A three-helix minibinder against TnpV from Gemmiger

The target was the TnpV protein from Gemmiger, or possibly one domain of it: MDSKLTAEQEKLAALIESDYALLKFGYYGQEYEFAVAERDPRLYRKMLKRPDYHQFIADKDKQYRHETSVMMAVLADMRGITPTTKQENESGWYKTMFSLKAETETFTRNSILHDVETDF

The starting design was a 64-residue minibinder: MSKEKMEEALKRIAEEVKKAPTDSLKVYLEILKRLLKKVEKTDPELAEFIRGIIKIVEEELKKR

The site was largely helical, comprising target residues from Gln63 to Gly80 and from Phe107 to Asp115. It offered a hydrophobic surface of Val70, Met71, Val74, Leu75, Met78 and Phe107, bordered by the acidic Glu67, Asp77 and Asp115. The binder covered it mainly with its second and third helices. Every structure and outcome described here was computed, and none came from a binding measurement.

The first mutant, p.Leu35Phe, was predicted to weaken binding greatly. In the binder's second helix, Leu35 had rested against the target's Glu67, Val70, Met71 and Phe107. With phenylalanine, no reliable bound arrangement emerged, so there were no new contacts to examine. Preserving hydrophobic character was evidently not enough.

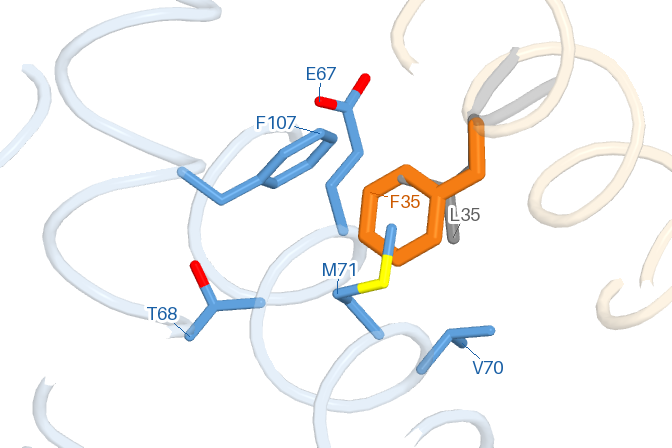
p.Leu35Phe overlaid on the earlier pose, with the old side chain gray, the new one orange, and target residues including Glu67, Val70, Met71 and Phe107 blue. Dashes in these pictures mark polar contacts in a single prediction; the text goes by what most predictions agree on, which may be fewer bonds.

With p.Lys38Tyr, one turn further along, predicted binding was weaker. The lysine had formed salt bridges with the target's Glu67 and Asp115, hydrogen-bonded to Ser111 and touched Phe107. Tyrosine lay against Phe107, Ser111 and Asp115 and hydrogen-bonded to the last, while binder Arg34 gained packing on Glu67. A neutral ring was probably a poor exchange for a positive charge between acidic groups.

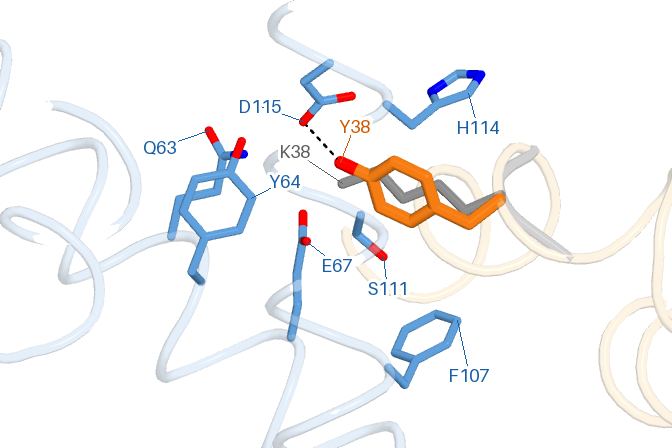
p.Lys38Tyr among target residues including Glu67, Phe107, Ser111 and Asp115.

The p.Phe49Val mutant was expected to be a weaker binder. From the third helix, the phenylalanine had spanned the target's Val74, Asp77 and Met78, whereas valine reached only Met78. The shorter side chain presumably left part of this surface uncovered.

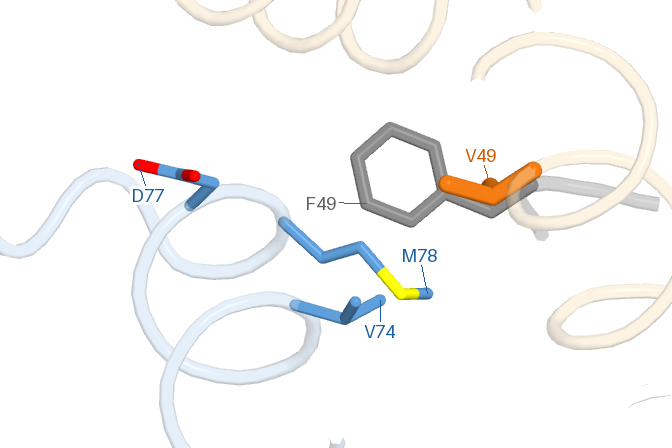
p.Phe49Val beside the target's Val74, Asp77 and Met78.

In the second helix, p.Arg34Lys was predicted to diminish binding sharply. The arginine had made a salt bridge with the target's Glu67; lysine only grazed that residue, and the binder shifted. Since the charge was unchanged, the reach and broad hydrogen-bonding head of arginine seemed to matter.

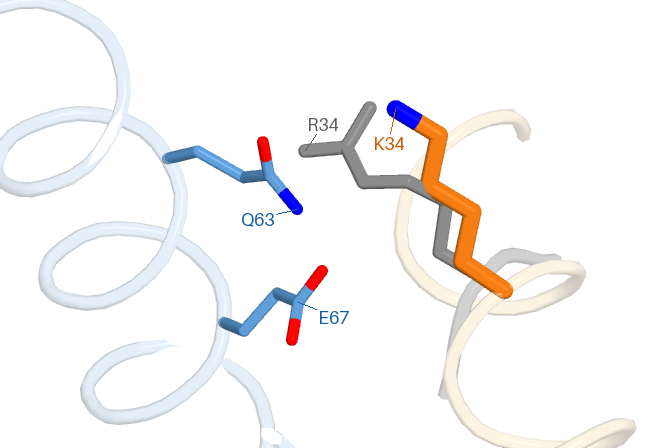
p.Arg34Lys with the target's Gln63 and Glu67.

Predicted binding was weaker with p.Leu46Phe. This third-helix leucine had nestled against the target's Met71 and Leu75. The mutant docked differently, with the phenylalanine against Thr106, Phe107 and Asn110, suggesting that the ring did not fit the space leucine had occupied.

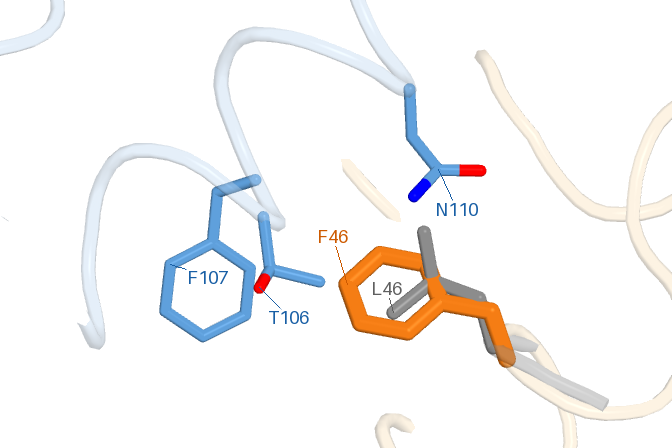
p.Leu46Phe near the target's Thr106, Phe107 and Asn110, with the old binder superposed on the new pose.

The change p.Tyr28Phe was predicted to weaken binding severely. Tyr28, in the second helix, had leaned on the target's Val70, and without its hydroxyl the binder could not be placed with confidence. That contact did not explain the loss, since phenylalanine should offer much the same packing surface.

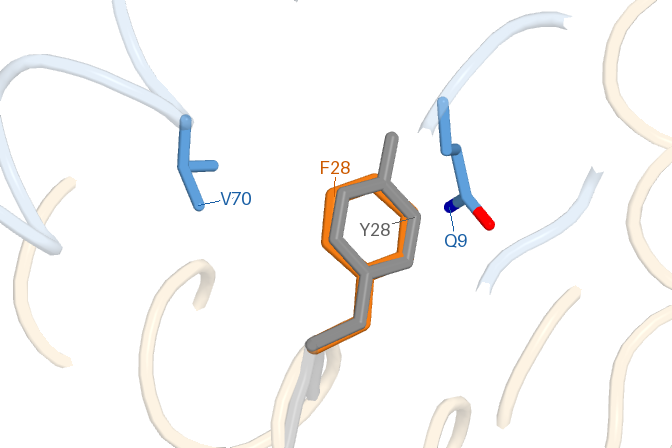
p.Tyr28Phe overlaid on the earlier pose, with the target's Gln9 and Val70.

In the first helix, p.Ala9Val was expected to give a much weaker binder. Alanine had just brushed the target's Asp77, while valine held no consistent contact and the binder adopted another pose. A branched side chain less suited to helices may have disturbed the binder itself, though the contacts could not establish this.

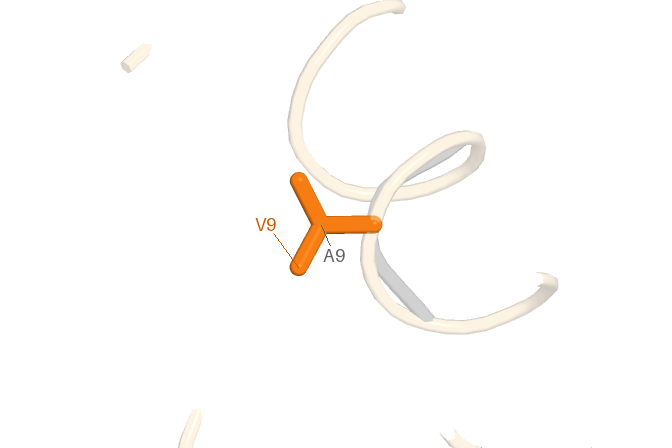
p.Ala9Val with the old binder superposed on the new pose and no target residue near enough to show.

Predicted binding was far weaker with p.Leu46Asp. The leucine's contacts with the target's Met71 and Leu75 gave way to a complex with no dependable pose. Burying a carboxylate against nonpolar side chains costs it its water, a likely reason for the loss.

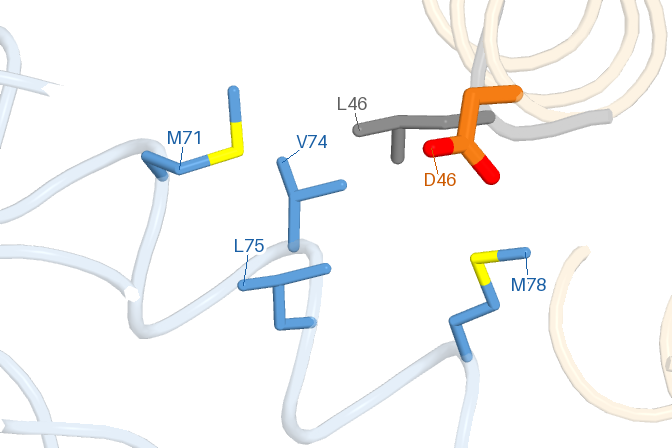
p.Leu46Asp overlaid on the earlier pose, facing the target's Met71, Val74, Leu75 and Met78.

At the same position, p.Leu46Ala was predicted to diminish binding heavily, again without a trustworthy pose. A methyl group was probably too small to fill the space against the target's Met71 and Leu75. Taken with phenylalanine and aspartate, this suggested a need for both leucine's size and its nonpolar character.

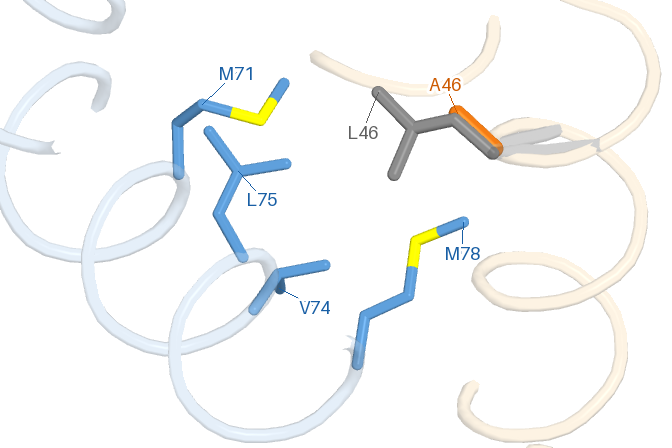
p.Leu46Ala overlaid on the earlier pose, facing the target's Met71, Val74, Leu75 and Met78.

In the first helix, p.Glu16Arg was predicted to strengthen binding. The glutamate had made no lasting contact, whereas arginine formed a salt bridge with the target's Asp77. Replacing a like charge with a long, oppositely charged side chain plausibly turned this edge of the site to advantage. The mutant became the best design so far, and Arg16 was carried forward.

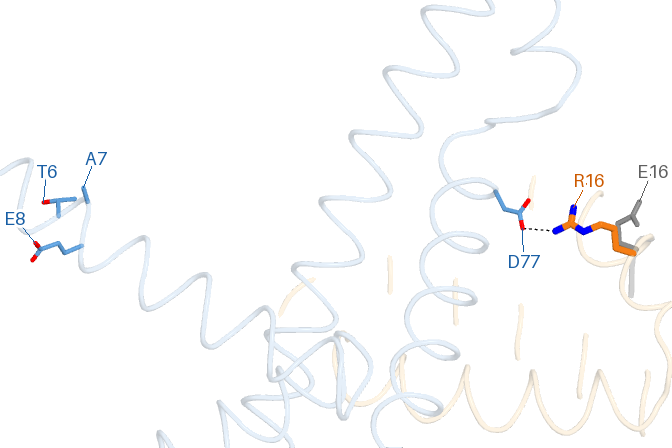
p.Glu16Arg with the target's Asp77, Thr6, Ala7 and Glu8.

On that background, p.Leu35Trp was predicted to boost binding. Leucine had been touching the target's Val70, Met71 and Phe107. Tryptophan gave up Val70 but packed against Glu67, Met71, Phe107 and Ser111, and hydrogen-bonded to the backbone of Glu67. Elsewhere, binder Leu46 gained contact with Phe107, and binder Lys38 lost its salt bridge to Glu67.

The indole offers a hydrogen-bond donor that phenylalanine lacks, which might explain their different outcomes, although phenylalanine had been tried without Arg16. The design carrying both Arg16 and Trp35 became the best so far.

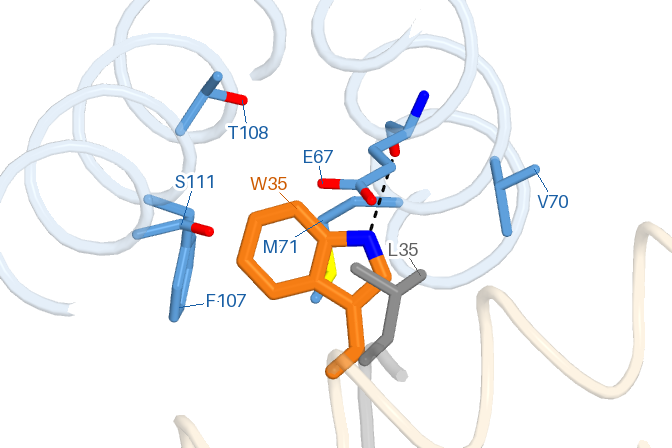
p.Leu35Trp among target residues including Glu67, Met71, Phe107 and Ser111.

Against this design, p.Lys38Leu was expected to be a far weaker binder. Lysine now lay along the target's Ser111 and His114, hydrogen-bonding to Ser111 and pairing with Asp115. Leucine kept the packing but neither polar bond. Binder Arg34 picked up a hydrogen bond to Ser111, but Trp35 lost its backbone bond and its Ser111 contact, and Leu46 left the target's Met71. Removing the charged tip appeared to unsettle the neighboring interface too.

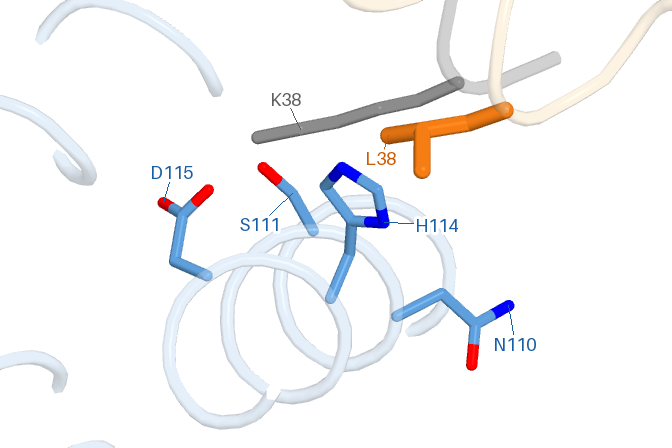
p.Lys38Leu with the target's Asn110, Ser111, His114 and Asp115.

Near the start of the first helix, p.Lys3Arg was predicted to weaken binding substantially. Neither lysine nor arginine made a persistent contact with the target, so the contacts offered no explanation.

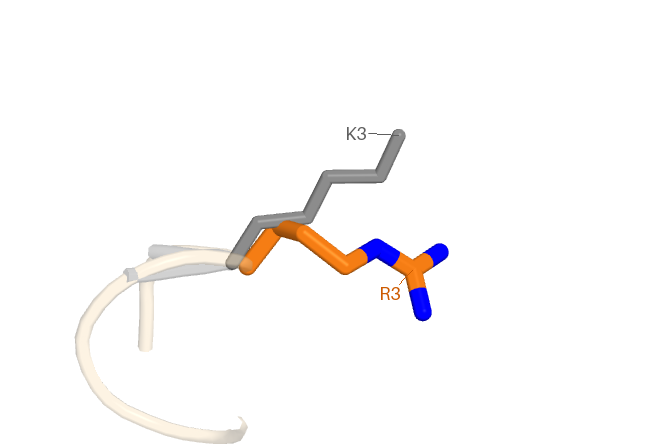
p.Lys3Arg, with no target residue close enough to be drawn.

With p.Ile50Thr, predicted binding was much weaker. This third-helix isoleucine had only skimmed the target's Met71 and Val74, yet the mutant had no convincing pose. A smaller, polar residue may have loosened the binder's own packing, as such light contacts hardly accounted for the effect.

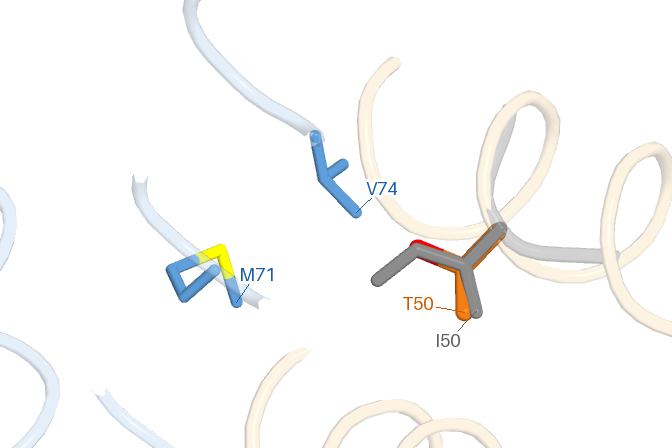
p.Ile50Thr overlaid on the earlier pose, beside the target's Met71 and Val74.

Also in the third helix, p.Glu45Asp was predicted to diminish binding greatly. Glutamate had rested on the target's Met78, which aspartate scarcely reached. Binder Trp35 also lost its hydrogen bond to the target's Glu67 backbone, and binder Leu46 its contact with Phe107. With the charge unchanged, the missing methylene probably mattered for packing, helix stability or both.

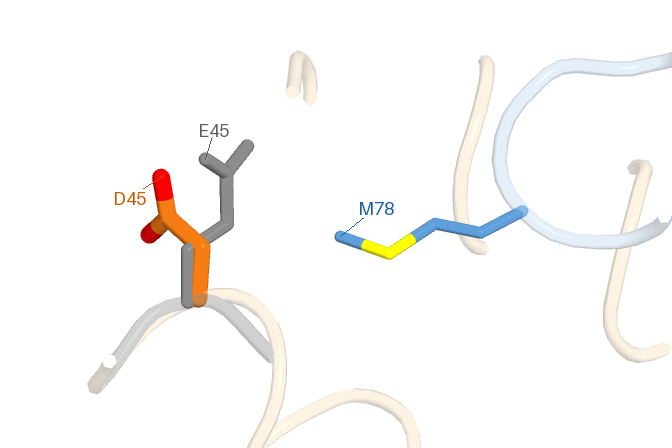
p.Glu45Asp beside the target's Met78, with the old binder superposed on the new pose.

The p.Arg16Ser mutant was expected to be a much weaker binder. Arginine had paired with the target's Asp77, and with short, neutral serine no credible pose remained. This supported the value of the salt bridge, though the starting design had docked without it, so its loss may not have been the whole cause.

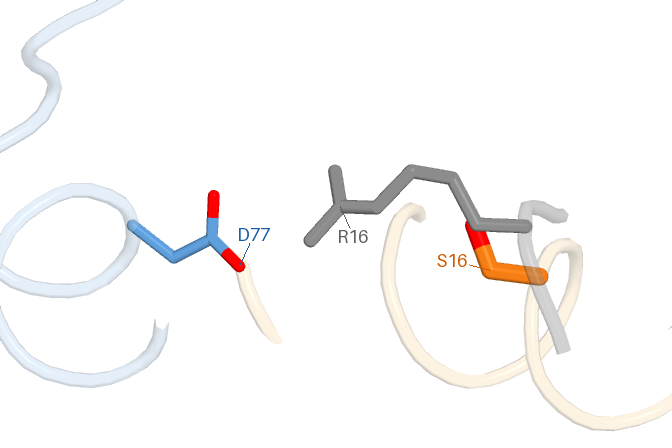
p.Arg16Ser and the target's Asp77.

Predicted binding was far weaker with p.Lys38His. Histidine kept lysine's packing on the target's Ser111 and His114 and hydrogen-bonded to both, but lacked the Asp115 salt bridge. Binder Arg34 gained a hydrogen bond to Ser111, while binder Ile31 lost the target's His66, and Trp35 lost both its packing and its backbone bond with Glu67. Hydrogen bonds from a shorter, mostly neutral side chain apparently could not replace the ion pair.

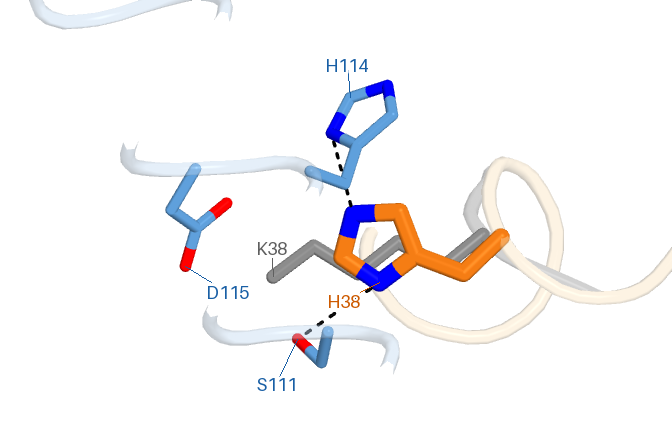
p.Lys38His with the target's Ser111, His114 and Asp115.

The change p.Lys38Ala was predicted to weaken binding drastically, and left the binder without a reliable placement. Alanine could supply neither lysine's bonds to the target's Ser111 and Asp115 nor its long packing surface. Every replacement here had removed a dependable positive charge, the simplest shared explanation.

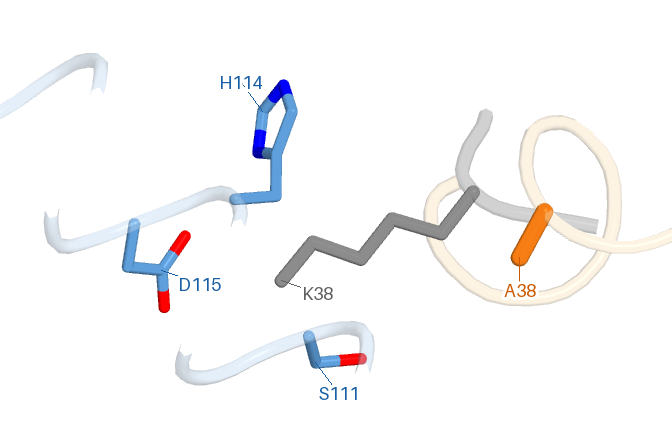
p.Lys38Ala with the target's Ser111, His114 and Asp115.

The best design overall carried p.Glu16Arg and p.Leu35Trp, had a confidently modelled interface, and was expected to be a far stronger binder than the start: MSKEKMEEALKRIAERVKKAPTDSLKVYLEILKRWLKKVEKTDPELAEFIRGIIKIVEEELKKR

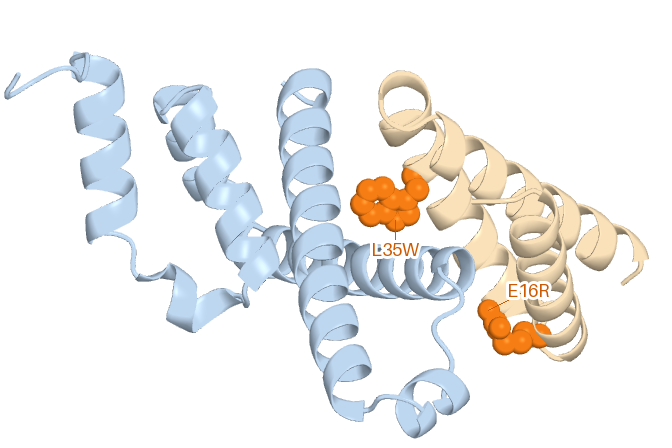
The whole final complex, with the target pale blue, the binder pale orange, and the side chains changed by p.Glu16Arg and p.Leu35Trp as orange spheres.

For this target, the predictions favored a closely fitted hydrophobic center. That meant tryptophan at binder position 35, covering the target's Met71 and Phe107 while bonding to the Glu67 backbone; leucine at 46, against Met71, Leu75 and Phe107; and a large nonpolar side chain such as phenylalanine at 49, across Val74 and Met78. Binder Met1, Ile13, Ile31, Val39 and Ile53 added packing, and Arg12 bonded to the target's Asp77 backbone, but these positions were never varied.

Around that center, the predictions favored long, positively charged side chains facing the target's acids: binder Arg16 for Asp77, Arg34 for Glu67 and Asp115, and Lys38 for Asp115 and nearby Ser111. They argued against neutral residues at 38, serine or glutamate at 16, phenylalanine at 35, valine at 49, and a smaller, charged or aromatic residue at 46. They also favored keeping the binder's Lys3, Ala9, Tyr28, Arg34, Glu45 and Ile50, where even modest-looking changes were predicted to weaken binding greatly.